The target was a thioredoxin family protein from Bacillota: MLMRELYEKGIKYNEFLEEADQKYRREFEKCYEDIKLSEKTLERIEKITEKIRVLVFAEPWCPDCIVSLPVLKKIAEINGLIDFAILPREGYEDFLEKYKYEGKPRIPTFIFLNEKYEELGAFVEIPQMLKDIYARGYQPDIIVARREYRQGKYSEVIAGDFLQIIEGSKKAGDGER

The starting design was a 63-residue minibinder: NNFTIAQTRRLIDMAQEFIAGAKEVIRTKPKYASDYEPDLRLFQAFLAQFQKDLARLIAEGGN

The site had two parts. One was a helical surface of the target, where the nonpolar P140, I142, I143 and V144 lay alongside Q139 and the arginines R146, R147 and R150. The binder's two helices covered it with M14, F18, F43, F46 and F50, while its E17 and D39 formed salt bridges. The other part was built from target loops bearing W61, R89 and E90, and here the binder gathered V25, K29, Y32 and Y36 around the tryptophan. All structures and binding changes described here were computed predictions, not measurements. Each variant was compared with the working design, meaning the best one up to that point.

K29V, in the loop between the binder's helices, had no predicted effect on binding. Valine lay against target W61 as lysine had, suggesting that this contact did not depend on a positive charge.

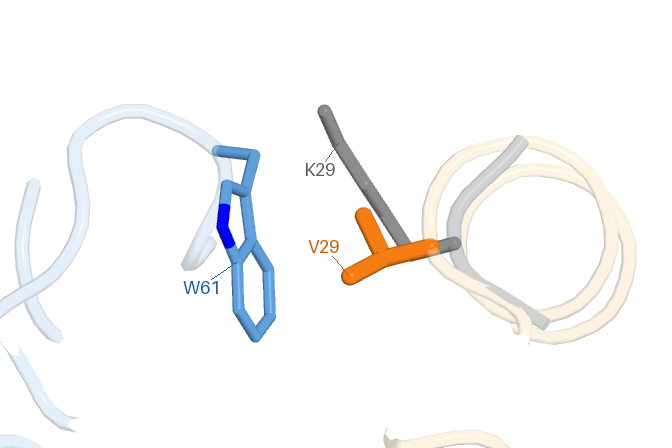
K29V beside target W61, with the old side chain in gray, the new one in orange and target residues in blue. Each close-up shows one of several predicted models, with close polar atoms joined by dashes; some don't hold up in repeat predictions, and the text doesn't count them.

After K31R, the modelled binder held the target about as tightly as the working design did. Arginine kept the charge of this loop position and took over lysine's salt bridge to target E90.

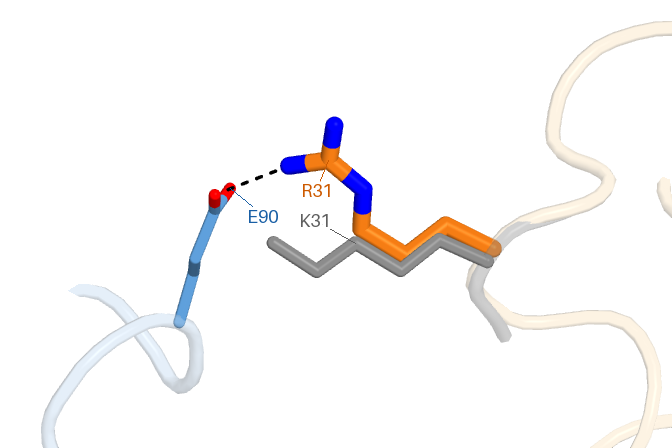
K31R beside target E90.

Once K29R was introduced, the computed interaction persisted essentially unaltered. Arginine also rested on target W61, and a new hydrogen bond from binder Y32 to target E90 brought no evident benefit.

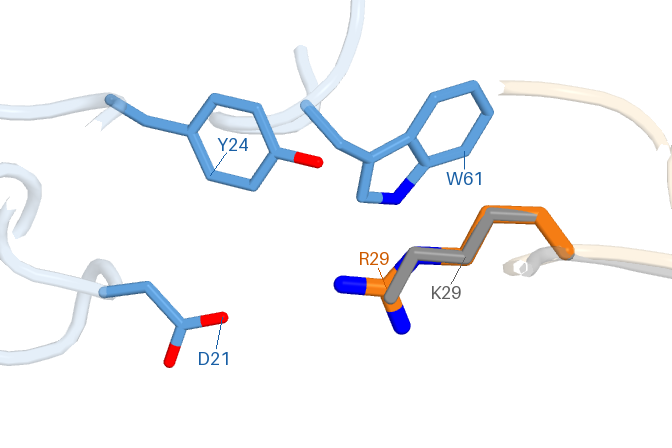
K29R with target D21, Y24 and W61.

With P38R applied in the second helix, predicted binding was maintained. Proline had made no steady contact, whereas arginine formed salt bridges with target E102 and E125. It also came close to target R106, so repulsion between like charges may have offset the attraction.

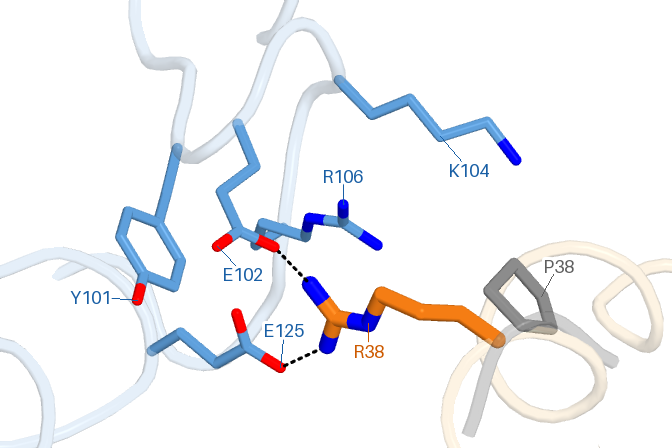
P38R among target Y101, E102, K104, R106 and E125.

Judged against the working design, the F18L variant's predicted hold was far firmer. In the first helix, phenylalanine had touched target I143, R146, R147 and R150, while leucine confined itself to I143 and R146. Farther along, binder V25 gained contact with target P63, and binder Y32 a hydrogen bond to target E93. The smaller side chain may have let the whole binder settle more favorably. F18L was carried forward into the working design.

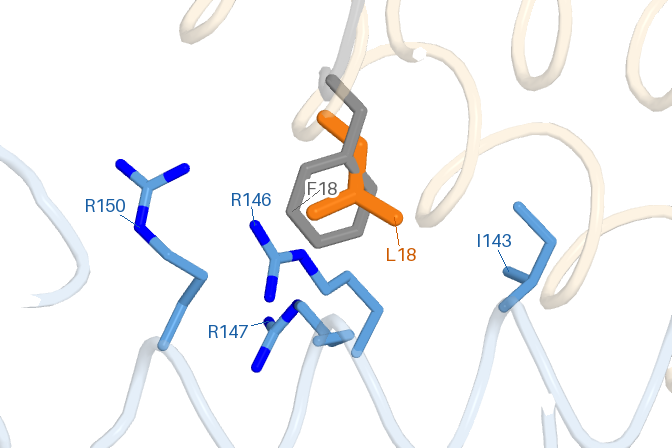
F18L with target I143, R146, R147 and R150.

Versus this new working design, the V25E variant was predicted to be the weaker binder. Valine, in the first helix, had lain against both W61 and P63 of the target, but glutamate kept only P63. The lost tryptophan contact and the cost of placing a charge beside nonpolar rings were both plausible causes.

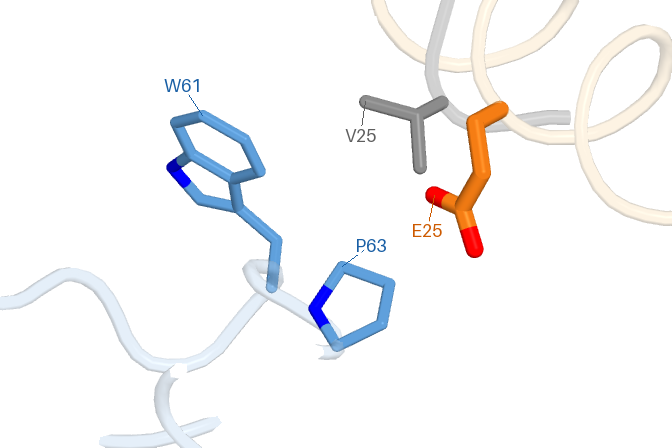
V25E beside target W61 and P63.

K29Q left computed binding about the same. Glutamine stayed against target W61 and added a hydrogen bond to it. Such bonds often yield little at a protein surface, where they replace bonds to water.

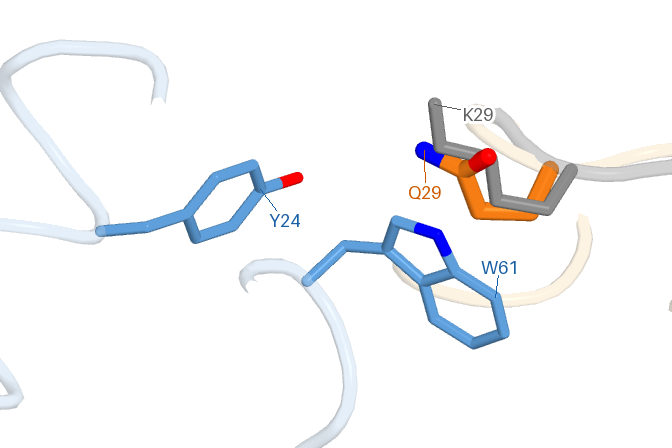
K29Q with target Y24 and W61.

After F3Y and A15G together, the binder was expected to hold on about as tightly as the working design. Near the binder's N terminus, tyrosine preserved the ring contact with target P140. In the first helix, alanine and glycine alike only grazed target I143, so the interface changed little.

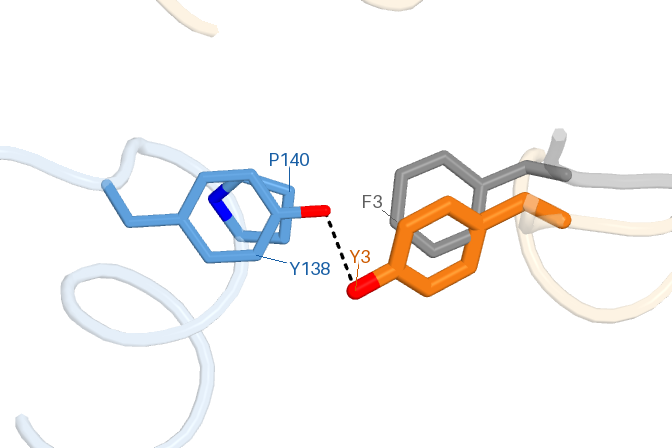
F3Y beside target Y138 and P140.

Once L18E and K29V were introduced, the modelled interaction persisted at about the same strength. Glutamate retained leucine's contacts with target I143 and R146 and added a salt bridge to R146, while valine again lay on target W61. Unlike the glutamate at binder position 25, this one found a positive partner, which may have paid for bringing a charge into the interface.

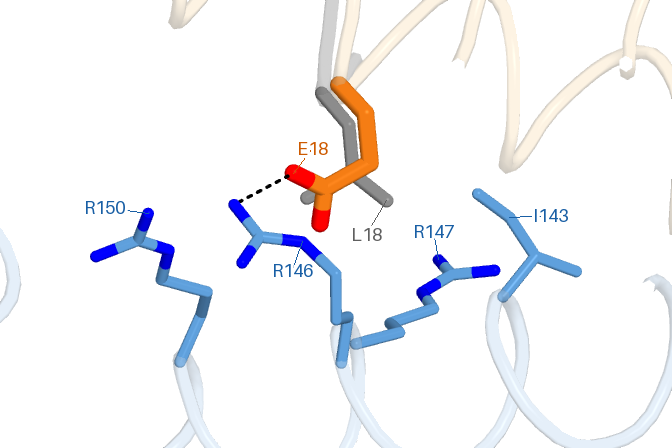
L18E with target I143, R146, R147 and R150.

With L18Y applied, predicted binding was reduced. Tyrosine still touched target R146 but lost I143, and a new contact between binder F43 and target I142 did not make up the difference. Both aromatic residues had now fared worse than leucine at position 18, which suggested that a bulky ring fitted poorly there.

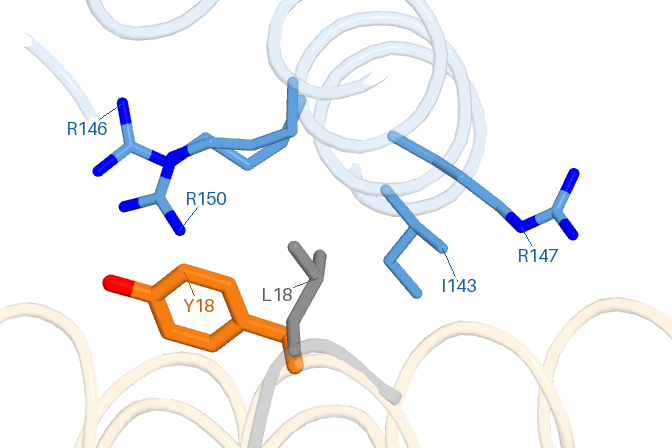
L18Y with target I143, R146, R147 and R150.

Judged against the working design, the I58E variant's computed hold was neither firmer nor looser. Neither side chain, late in the second helix, made steady contact with the target. Binder Y32 lost its hydrogen bond to target E93 at no apparent cost.

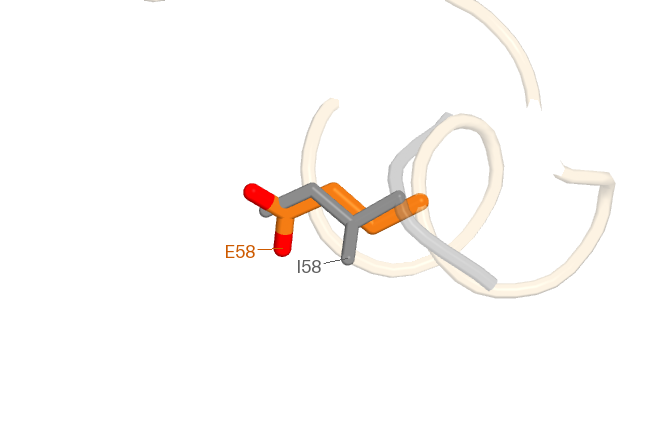
I58E, with no target residue near enough to be drawn.

The variant combining K29I and Y32G was predicted to be a weaker binder than the working design. Isoleucine maintained the contact with target W61. Tyrosine had lain against target W61 and R89 and hydrogen-bonded to E93, whereas glycine merely brushed W61. Given the tolerance of position 29, the missing ring was the likelier cause, although the two mutations were not separated.

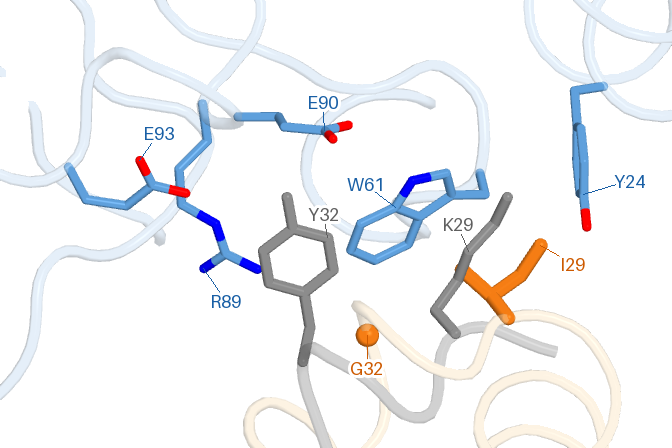
Y32G and K29I with target Y24, W61, R89, E90 and E93.

Y36L and F50Y, made together in the second helix, greatly weakened predicted binding. Leucine still touched target W61, but the new tyrosine scarcely reached target Q139, P140 and I143, which phenylalanine had covered. Binder V25 also lost target P63, and binder Y32 lost target R89 and E93, despite new contacts nearby. A hydroxyl may have been unwelcome on the largely nonpolar patch, or the smaller residue at position 36 may have unsettled the cluster around W61. The variant could not distinguish these explanations.

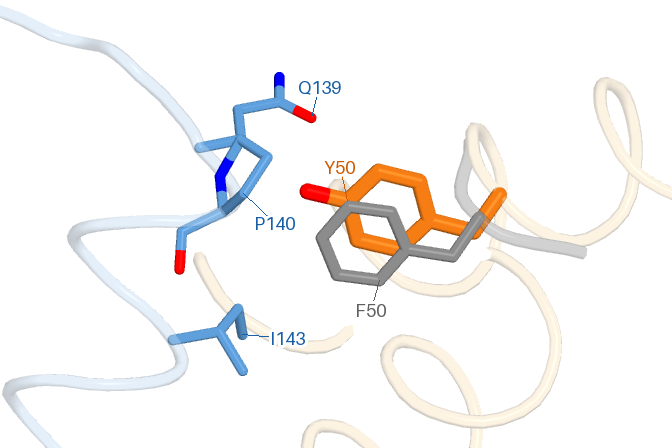
F50Y beside target Q139, P140 and I143.

After Y32Q, the modelled binder held the target more loosely than the working design did. Glutamine touched target W61 and hydrogen-bonded to R89, but it gave up tyrosine's packing against R89 and its bond to E93. The salt bridge from binder K31 to target E90 also disappeared. This single mutation suggested that a flexible polar side chain could not replace the broad face of the ring.

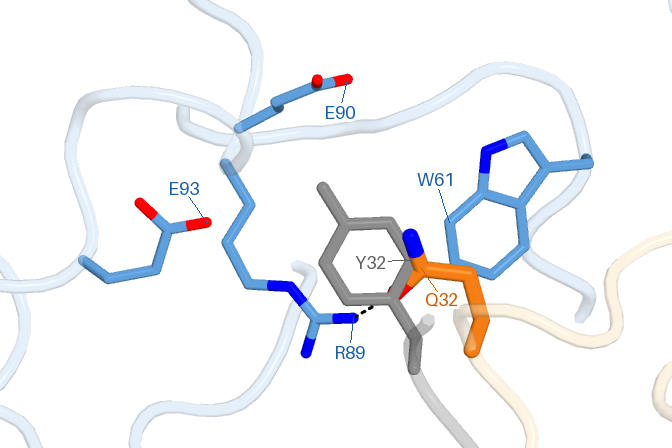
Y32Q with target W61, R89, E90 and E93.

Once F46A and F50W were introduced, the predicted interaction strengthened. The two positions lay a turn apart on the second helix. Alanine kept contact with target Q139 and I143 but released I142, while tryptophan covered Q139, P140 and I143 as phenylalanine had. Binder L42 now reached target I142, and binder D39 packed against and hydrogen-bonded to target Y134, although binder M14 lost target I143. Shrinking one side chain may have made room for enlarging its neighbor, but neither mutation was tried alone. Both joined F18L in the working design.

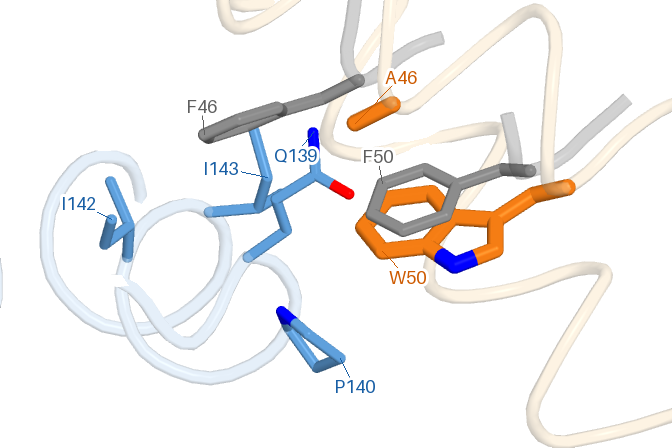
F50W and F46A with target Q139, P140, I142 and I143.

With V25F applied to that design, computed binding was reduced. Phenylalanine touched target W61 and P63 just as valine had, but binder Y36 lost W61, and binder K31 and Y32 lost their polar links to target E93. The larger ring apparently kept its own contacts at its neighbors' expense.

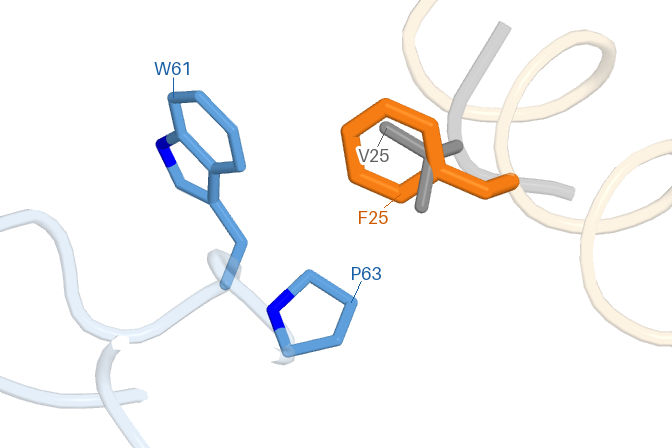
V25F beside target W61 and P63.

Set against the working design, the A22E variant's predicted hold was no firmer and no looser. Alanine, in the first helix, had lacked a steady contact, and glutamate reached target R150 to form a salt bridge. The attraction may have only repaid the cost of drawing the charges out of water.

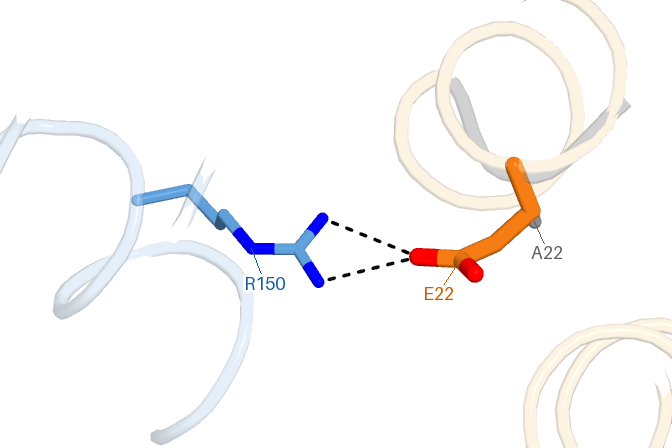
A22E beside target R150.

Versus the working design, the S34D variant was expected to be an equally good binder. This residue of the second helix hydrogen-bonded to target K104 through the backbone, and the bond survived the change of side chain.

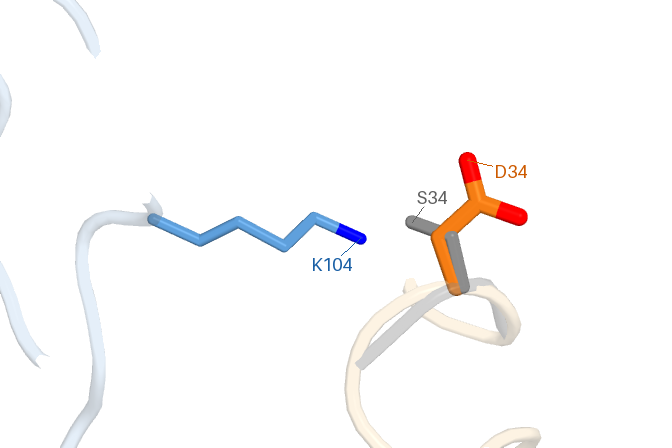
S34D beside target K104.

Y32N together with D39M weakened modelled binding. Asparagine, like glutamine before it, touched target W61 and hydrogen-bonded to R89, but lacked tyrosine's packing against R89 and its bonds to E90 and E93. In the second helix, methionine lay against target R146 without aspartate's salt bridge and lost target Y134 altogether. Binder K31 also lost its pairing with target E93. Either mutation, or both, could have been responsible.

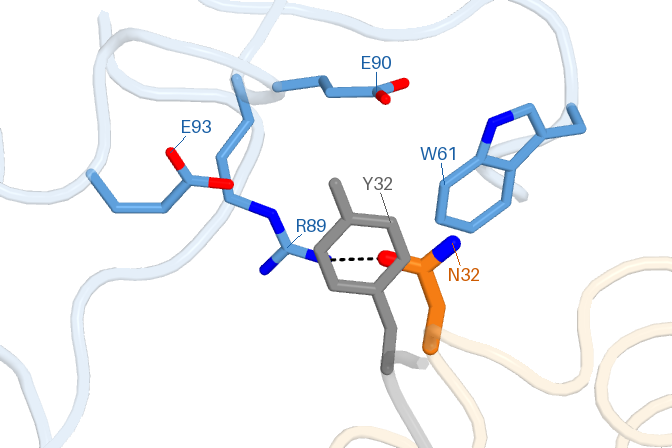
Y32N with target W61, R89, E90 and E93.

The best design overall carried F18L, F46A and F50W, and was predicted to bind far better than the start, with a confidently modelled interface: NNFTIAQTRRLIDMAQELIAGAKEVIRTKPKYASDYEPDLRLFQAALAQWQKDLARLIAEGGN

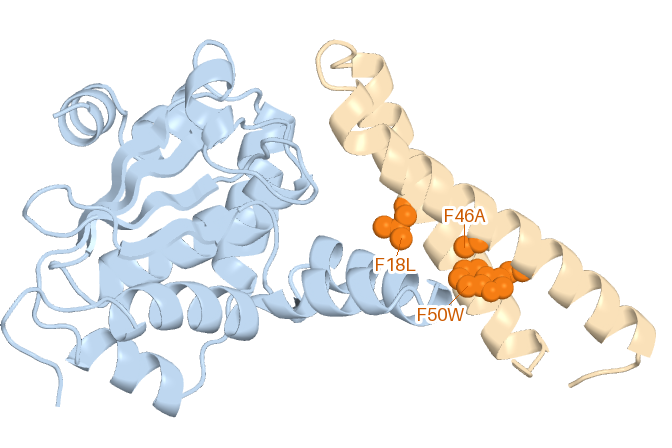
The whole final complex, with the target in pale blue, the binder in pale orange and the side chains changed by F18L, F46A and F50W as orange spheres.

On the target's helical surface, the predictions favored nonpolar coverage of P140, I142, I143 and V144, with fit apparently counting for more than bulk. Binder position 18 suited leucine better than phenylalanine or tyrosine, and it tolerated glutamate in a variant that also carried K29V. Alanine at 46 and tryptophan at 50 were favored as a pair. Binder F3, L11, M14, L42 and F43 completed the covering, and the acidic E17 and D39 met target R147 and R146, although none of these was varied alone.

Around target W61, the predictions favored a compact nonpolar residue at binder position 25 and a tyrosine at 32, lying against both W61 and R89. They argued against glutamate or phenylalanine at 25, against removing the ring at 32, and most strongly against combining Y36L with F50Y. Binder positions 29, 31, 34 and 58 accepted the substitutions tried, and extra salt bridges from 22 or 38 brought no predicted gain. The preferred binder met both parts of the site with side chains sized to pack without displacing their neighbors.